A nanobody on ribosome-binding factor A: edits at a helix and a strand

The target is ribosome-binding factor A from Candidatus Jorgensenbacteria, possibly a single domain of it, and the binder is a nanobody. The target's sequence is: MRSHHNEKLASVIEHELNLILVRDFNFGGAIVTILDATVSKDNLKARVRLGIIPYIKEVEAFMEIKKREREIRHKILKNTRLRAVPKLFFEIVQEQKTETA
The starting binder's sequence is: QVQLQESGGGLVQAGGSLRLSCTVSGRIPSRSQVGWFRQAAGKGREFVAAMGWRSNDAYHTDSVKGRFTISKDSAKNTMYLQMNSLKPEDTAVYYCAHIVRSYRGGTYNLEFNWGQGTQVTVSS

Here is the predicted structure of the unmutated complex.
């Protein structure tokens, strides 16, 4: 199995995605942090976990990221040595509070 | 499933005012948000304002801050967008949306339920 390969792919994606979000996005004062990226066993999908602060601004920031997903993949492909970039699926990490039970 | 009905759009002169309404029907989760978005001809849909369904927290994009105010009437399950000092660049189709968190073990996505849109046209 190629778990070593999946981890390297995720690392490349995470690194380049960080640069893209800083360079090419305006989040209207929201702070968007990539917490991690993981790639599926078949290398077709990448799960990207985000932190977005403050909570009330998450709608604007998340929508902007999701609607530009194809653009992001093209930039990763252009700026790295990858032959293909998996489809990116973005999720927001829930705040760590007891109220989420 | 939540359903949304928008009203209040129309033609108005620059400097004028309009109030958009969005009636939300169905069971509304306490942690959901409701918001307004707009789409000018030839452009993508953009965020205007949102607020929590149960909280008083509201957020407006910079270009409308001070001119537009989102509000709600919980008894009527209705959200409003008061639009003052309208400019021609505010011309767009305005959409109401109900935004719900879809949880998966410590993370979530945002799910958007859209209305049909109402046209706002601001003449110079």
């Amino acid at each position: 199995m190629r778990s070593h390969h999946n981890e390297k792919l995720a690392s490349v994606i995470e690194h380049e995605l960080n640069l893209i979000l800083v360079r090419d996005f305006n989040f209207g004062g929201a702070i968007v942090t990539i917490l991690d990226a993981t790639v599926s066993k078949d290398n077709l999908k990448a799960r990207v976990r985000l932190g977005i602060i403050p909570y009330i601004k998450e709608v604007e920031a998340f929508m902007e990221i999701k609607k530009r997903e194809r653009e992001i993949r093209h930039k990763i492909l252009k700026n790295t040595r990858l032959r293909a970039v998996p489809k990116l699926f973005f999720e927001i990490v829930q705040e760590q509070k007891t109220e989420t039970a | 499933q939540v359903q949304l009905q928008e009203s209040g759009g129309g033609l108005v002169q620059a400097g004028g005012s309009l109030r958009l309404s969005c009636t939300v029907s169905g069971r509304i989760p306490s942690r959901s948000q409701v918001g307004w978005f707009r789409q000018a001809a030839g452009k993508g849909r953009e965020f205007v304002a949102a607020m929590g369904w149960r909280s008083n927290d509201a957020y407006h994009t910079d270009s409308v801050k001070g001119r537009f105010t989102i509000s709600k009437d919980s008894a009527k399950n209705t959200m409003y967008l008061q639009m003052n000092s309208l400019k021609p660049e505010d011309t767009a189709v305005y959409y109401c949306a109900h935004i719900v968190r879809s949880y998966r073990g410590g993370t979530y996505n945002l799910e958007f339920n859209w209305g049909q849109g109402t046209q706002v046209t601001v003449s110079s």

Both the poses and the effects on binding described here were computed from modeled structures, and no experiment has tested them. Residues are numbered sequentially along each chain.

The starting design sat across two neighboring features of the target: a helical stretch from Y55 to K67 and a strand from F90 to V93, with Q94 just beyond it. Most of the contact came from the binder's third loop, CDR3. There, R101 formed a salt bridge with the target's E58, Y108 reached E58, I92 and Q94, and L110 filled a greasy patch made by V59, F62 and I92. T107 lay along the strand, and I99 and F112 rested on the helix. From CDR2, Y59 hydrogen-bonded to E60 and to the backbone of G28. The framework residues F37, R45 and F47 flanked the helix near V59, E60, M63 and K67.

Trial 1 combined two edits, Y59W in CDR2 and Y108H in CDR3. With both in place, the complex was predicted to form less readily than with the starting design, which remained the current lead. Y59 had packed on the target's I56, K57 and E60 and hydrogen-bonded to E60 and the backbone of G28. Y108 had packed on E58, I92 and Q94, with a hydrogen bond to E58 and a backbone pairing with I92. The variant's own pose was too uncertain to read, so its new contacts are unknown. Both positions lost a tyrosine hydroxyl, which may have mattered, but the trial cannot divide the blame.

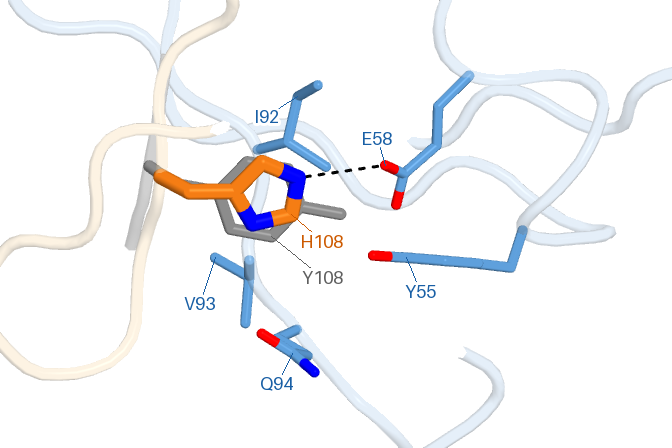
Close-up of the Y108H edit, with the old side chain in gray, the new one in orange and the target's Y55, E58, I92, V93 and Q94 in blue. In every panel, a dashed line is a polar contact in that particular model; a bond that most other predictions lack is treated as absent in the text.

Trial 2 made one edit, R101Q, in CDR3. Against the target, this variant was predicted to perform far worse than the current lead, and the edit was dropped. R101 had packed on the target's Y55 and formed a salt bridge with E58. Glutamine is polar but uncharged, so it cannot replace that salt bridge, a likely reason for the large drop. The model did not place the variant reliably enough to show what Q101 did instead.

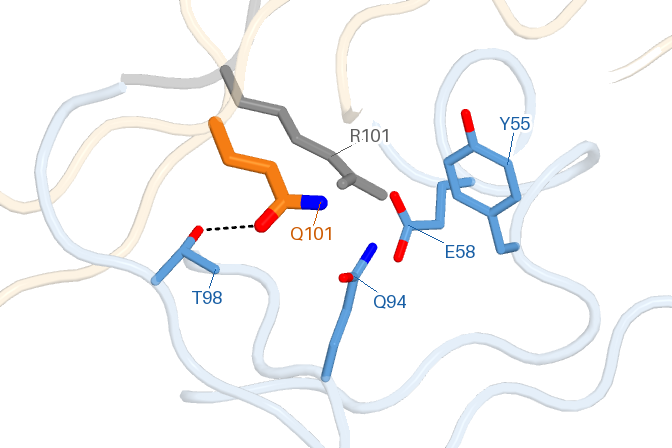
Close-up of the R101Q edit, with the target's Y55, E58, Q94 and T98.

Trial 3 tried R104N, also in CDR3. The variant was expected to show stronger binding than the current lead, so it became the new lead and N104 was carried forward. R104 had made only a glancing contact with the target's E91, and N104 made no lasting contact at all. The contacts therefore do not explain the gain. On charge alone, an arginine near a glutamate might have seemed worth keeping.

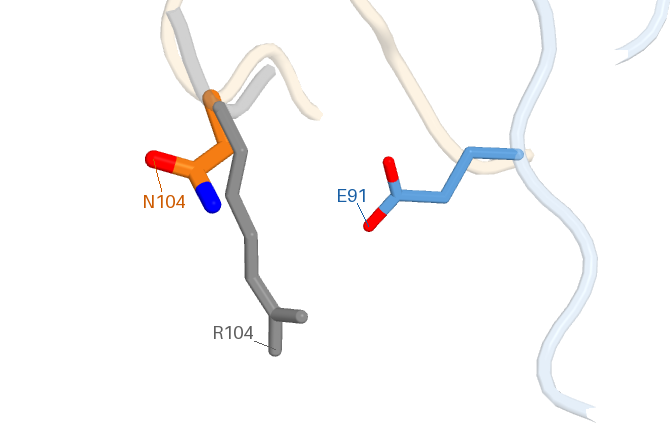
Close-up of the R104N edit, with the target's E91.

Trial 4 paired R101Y with L110V. Carrying both edits, the binder was predicted to form its complex far less readily, and the current lead stood. R101 had held its salt bridge with the target's E58, while L110 had packed on E58, V59, F62 and I92. Tyrosine has no positive charge to offer E58, and valine is smaller than leucine, so either edit could have contributed. No dependable pose came out for the variant, and the two effects stay entangled.

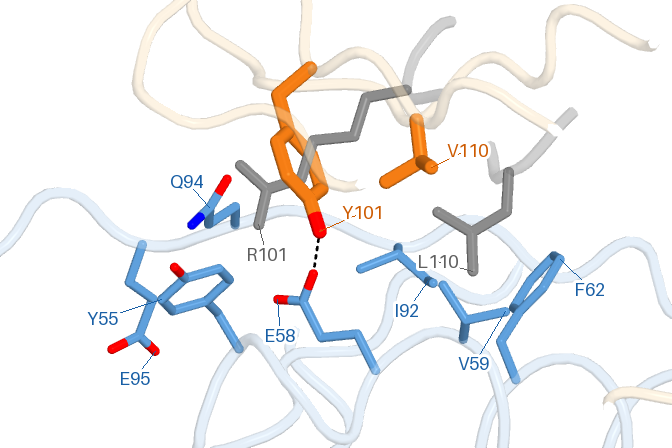
Close-up of the R101Y and L110V edits, with the target's Y55, E58, V59, F62, I92, Q94 and E95.

Trial 5 returned to position 108 with Y108G alone. Against the target, the variant was predicted to perform far worse than the current lead, which was kept. Y108 had packed on E58, I92 and Q94, hydrogen-bonded to E58 and paired backbone to backbone with I92. Glycine has no side chain to supply the packing or the side-chain polarity, which probably accounts for much of the loss. The variant's pose was again unreliable, so the fate of the backbone pairing is unknown.

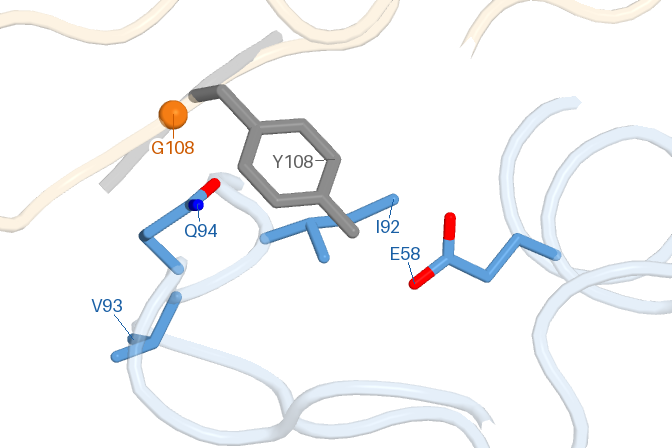
Close-up of the Y108G edit, with the target's E58, I92, V93 and Q94.

Trial 6 joined Y103V and N109R, both in CDR3. The pair was expected to show weaker binding than the current lead and was not adopted. Y103 had packed on the target's Q94, and V103 only grazed it. N109 had lightly touched F62, K66, F90 and E91, whereas R109 packed firmly on E91. Elsewhere, the binder's R101 gained packing on Y55, but F37 lost its contact with V59 and D57 its contact with I56. The smaller valine may have given up useful surface at Q94, though the trial does not separate that from the effect of R109.

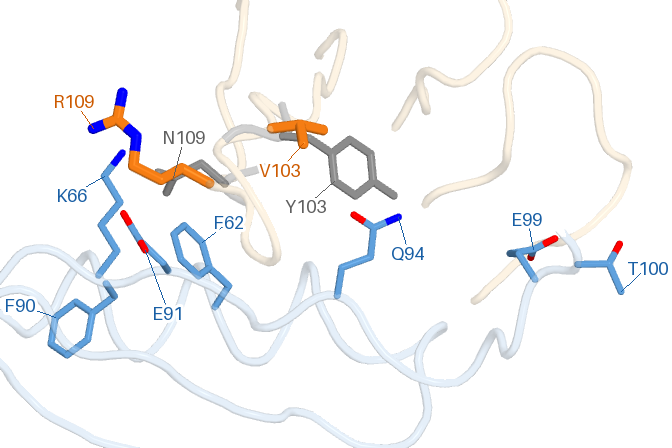
Close-up of the Y103V and N109R edits, with the target's F62, K66, F90, E91, Q94, E99 and T100.

Trial 7 moved to CDR1 with R31N. The complex was predicted to form about as readily as before, so the edit was not carried forward. Neither R31 nor N31 held a steady contact with the target. That fits the flat result: exchanging a charged side chain for a neutral one had little to act on here.

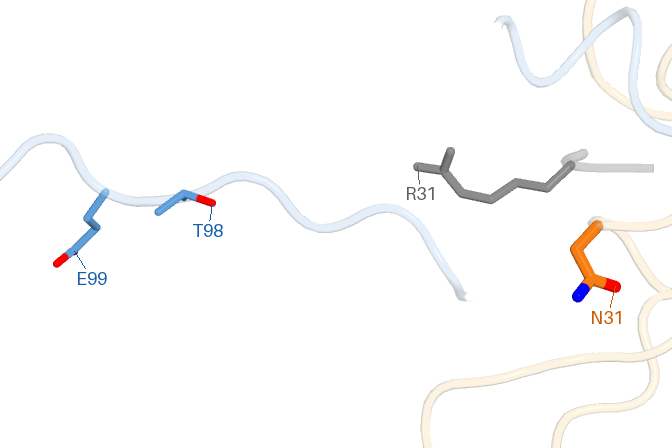
Close-up of the R31N edit, with the target's T98 and E99.

Trial 8 tested L110F by itself. Against the target, the variant was predicted to perform on par with the current lead, which kept its leucine. L110 had packed on E58, V59, F62 and I92, and F110 packed on the same four residues. The patch seems to accept a large greasy side chain of either shape.

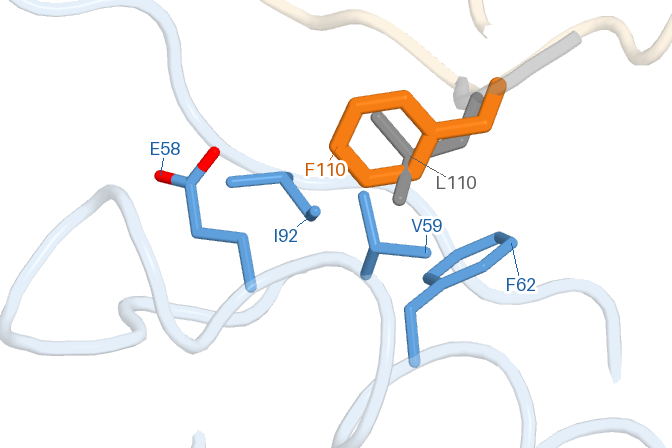
Close-up of the L110F edit, with the target's E58, V59, F62 and I92.

Trial 9 replaced the arginine at 101 once more, with R101M. The variant was expected to show far weaker binding than the current lead, and R101 stayed. In the lead, R101 formed a salt bridge with the target's E58. Methionine is long but uncharged, so length alone appears not to be enough at this position. The variant could not be placed with confidence, leaving its actual contacts open.

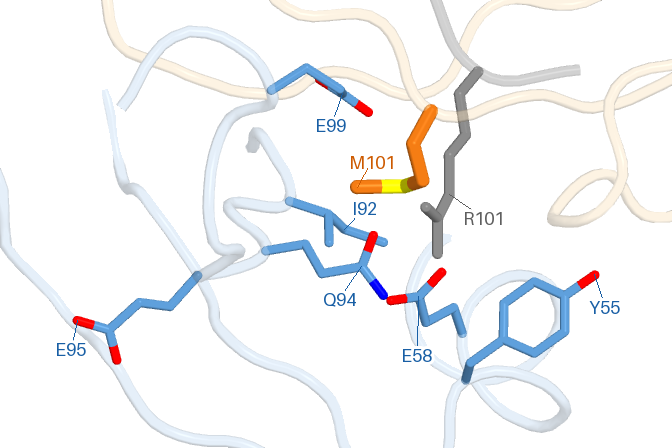
Close-up of the R101M edit, with the target's Y55, E58, I92, Q94, E95 and E99.

Trial 10 tried Y108I. With this edit, the complex was predicted to form far less readily, and the current lead was retained. Y108 had combined packing on E58, I92 and Q94 with a hydrogen bond to E58 and a backbone pairing with I92. Isoleucine is greasy and fairly bulky but cannot hydrogen-bond through its side chain, so the loss suggests that bulk without polarity does not suffice. The modeled pose was too doubtful to show more.

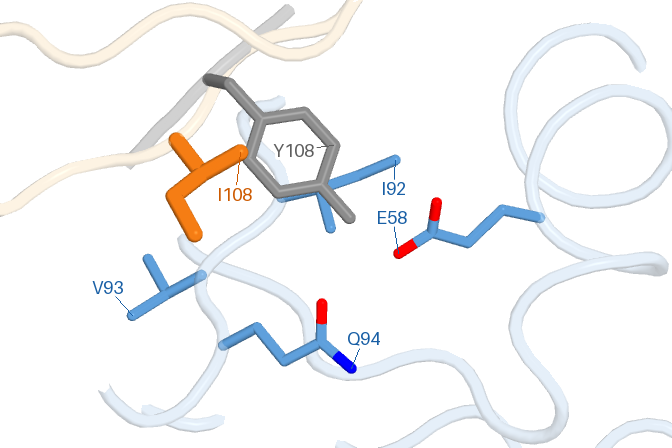
Close-up of the Y108I edit, with the target's E58, I92, V93 and Q94.

Trial 11 brought together S102L and G106R in CDR3. Against the target, the double variant was predicted to perform better than the current lead, so L102 and R106 were both carried forward. Neither S102 nor L102 made a steady contact with the target. G106 had paired backbone to backbone with Q94, and R106 kept that pairing without a recorded side-chain contact. The contacts thus do not explain the improvement, nor do they show which edit mattered.

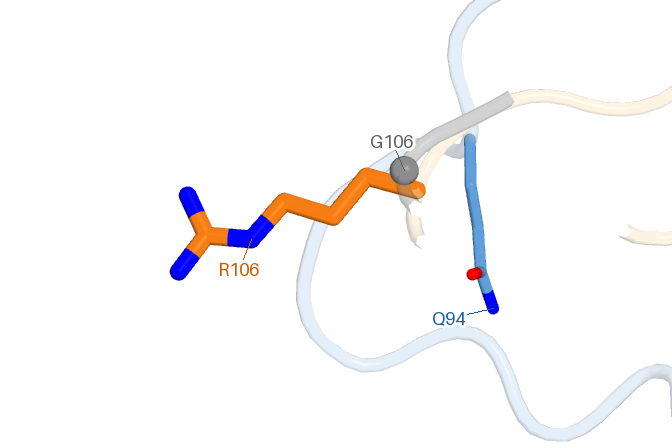
Close-up of the G106R edit, with the target's Q94.

Trial 12 made the edit F112P, near the end of CDR3. The variant was expected to show stronger binding than the current lead, and P112 joined the new lead. F112 had packed on V59 and M63, while the smaller P112 touched only M63. Contacts also shifted elsewhere. The binder's Q33 gained packing on Y55 and V59 and a hydrogen bond to the backbone of Y55, while R45 and W114 lost their packing on M63 and Y103 lost its packing on Q94. The new Q33 contacts may have helped, but with losses alongside them the cause remains uncertain.

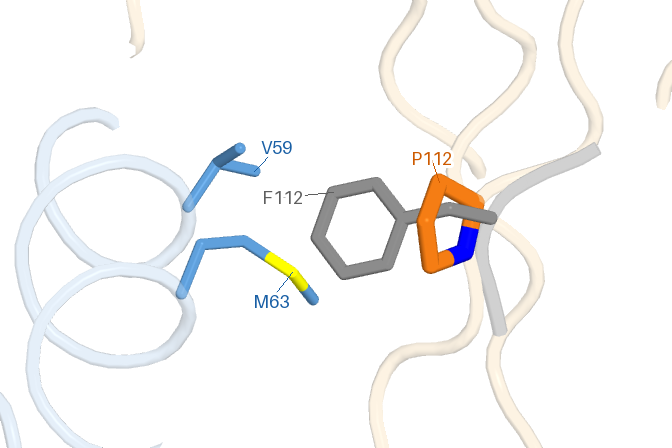
Close-up of the F112P edit, with the target's V59 and M63.

Trial 13 tried T107S. The complex was predicted to form about as readily as before, so the current lead kept T107. Both side chains hydrogen-bonded to the target's R47 and E91, but S107 packed only on E91, where T107 had also packed on I92 and V93. Nearby, R101 gained a hydrogen bond to Q94 and N104 one to E91, while R106 lost its backbone pairing with Q94. Serine keeps the hydroxyl of threonine, which may be why so little changed overall.

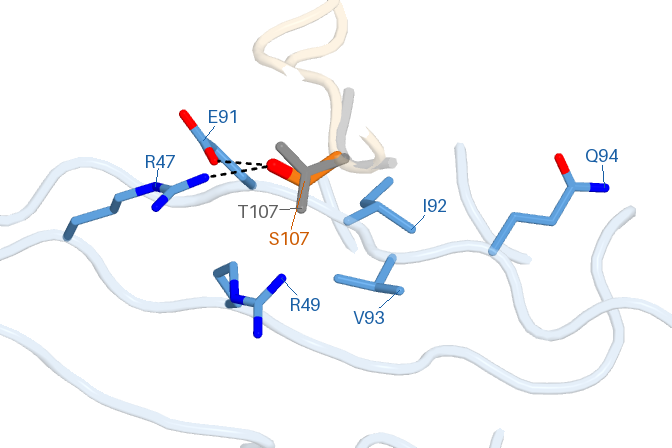
Close-up of the T107S edit, with the target's R47, R49, E91, I92, V93 and Q94.

Trial 14 combined Y108N with L110V. Against the target, this variant was predicted to perform far worse than the current lead, and neither edit was kept. Y108 had made its usual contacts with E58, I92 and Q94. L110 had packed on E58, V59, F62 and I92, and its backbone had hydrogen-bonded to K66. Asparagine is polar but much smaller than tyrosine and not aromatic, so it probably could not cover the same surface. The valine may have added to the loss, and no reliable pose was available to settle the matter.

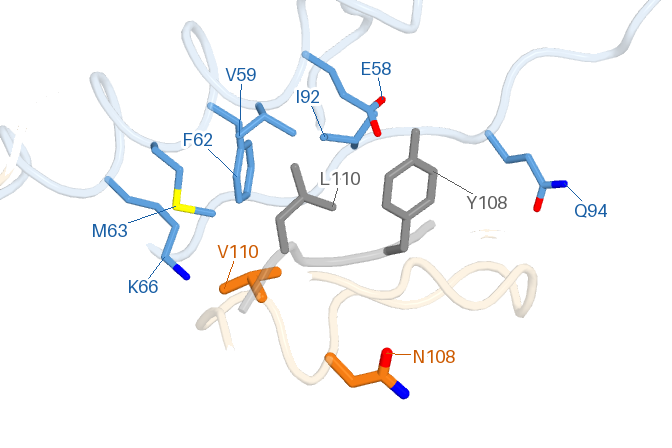
Close-up of the Y108N and L110V edits, with the variant laid onto the earlier design's pose and the target's E58, V59, F62, M63, K66, I92 and Q94.

Trial 15 paired R106Y with N109T. The double variant was expected to show stronger binding than the current lead, and both edits were carried forward. R106 had paired with Q94 through its backbone. Y106 kept that pairing, packed on the target's R49 and V93, and hydrogen-bonded to R49. N109 had packed on F62 and hydrogen-bonded to K66, while T109 packed on F62 and E91. The backbone hydrogen bond from L110 to K66 was lost. Tyrosine's aromatic ring and hydroxyl plausibly account for some of the gain, but the share owed to T109 is unknown.

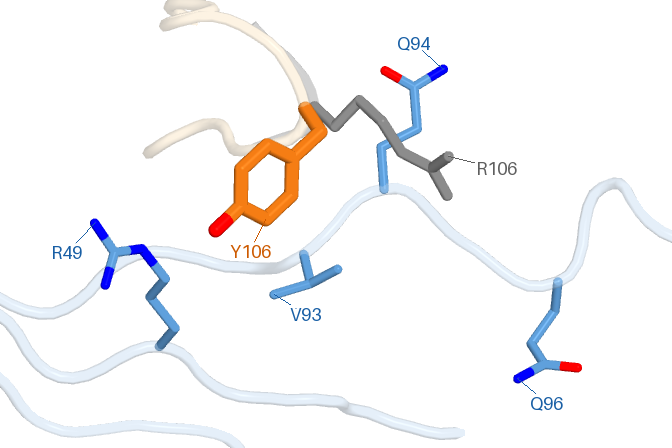
Close-up of the R106Y edit, with the target's R49, V93, Q94 and Q96.

Trial 16 shortened a side chain with I99A. With this edit, the complex was predicted to form less readily, so I99 stayed. Both I99 and A99 packed on the target's V59, but alanine offers much less greasy surface, a likely reason for the loss. The binder's R101 also lost its packing on Y55.

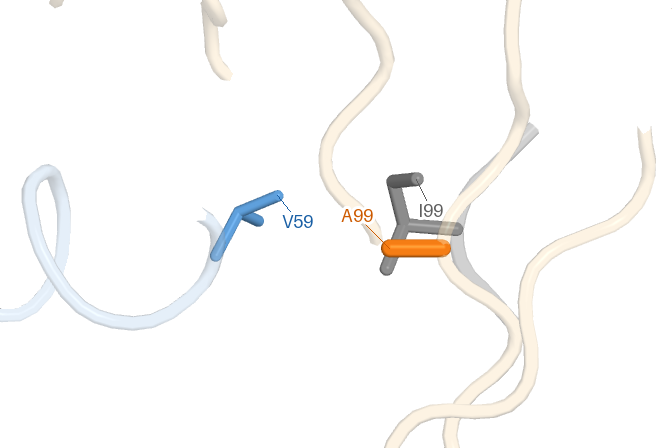
Close-up of the I99A edit, with the target's V59.

The overall best was therefore the design that emerged from trial 15. It differs from the start by S102L, R104N, G106Y, N109T and F112P, and it was predicted to bind far better than the starting design. Its sequence is: QVQLQESGGGLVQAGGSLRLSCTVSGRIPSRSQVGWFRQAAGKGREFVAAMGWRSNDAYHTDSVKGRFTISKDSAKNTMYLQMNSLKPEDTAVYYCAHIVRLYNGYTYTLEPNWGQGTQVTVSS

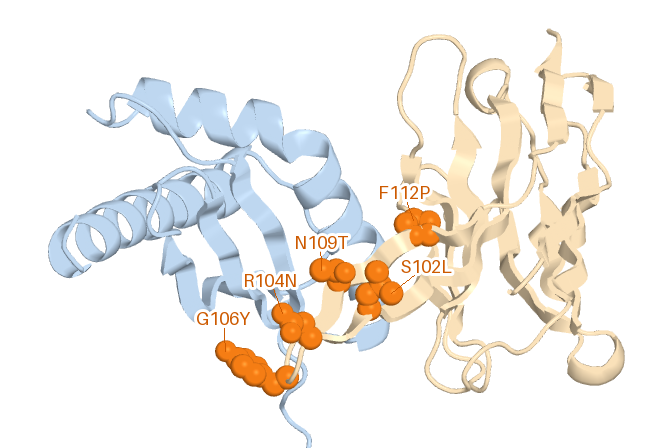
The whole final complex, with the target in pale blue, the binder in pale orange and the side chains that differ from the start shown as orange spheres.

Taken together, the predictions favor a binder that grips the helix and the strand at once, mainly through CDR3. Position 101 faces E58 and calls for a positive charge: glutamine and methionine each fared far worse alone, as did tyrosine alongside L110V. Position 108 calls for a tyrosine, which joins aromatic bulk to a polar group beside E58, I92 and Q94. Glycine and isoleucine failed there on their own, and histidine and asparagine did so in company with other edits.

Position 110 suits a large greasy side chain over V59, F62 and I92. Leucine and phenylalanine were predicted to be equivalent, while valine is suspect but was never tried alone. Position 99 favors isoleucine over alanine against V59. At 107, a small side chain with a hydroxyl seems to serve next to E91, whether threonine or serine. At 106, tyrosine can use R49 and V93, although its benefit was seen only together with N109T.

Some lessons are looser. Asparagine at 104 and proline at 112 were each favored alone, for reasons the contacts leave unclear, and the value of L102 was never separated from that of its partner edit. Position 31 tolerated the loss of its charge. What the predictions advise against is removing the charge at 101, trimming or neutralizing the tyrosine at 108, and shrinking the greasy contact at 99.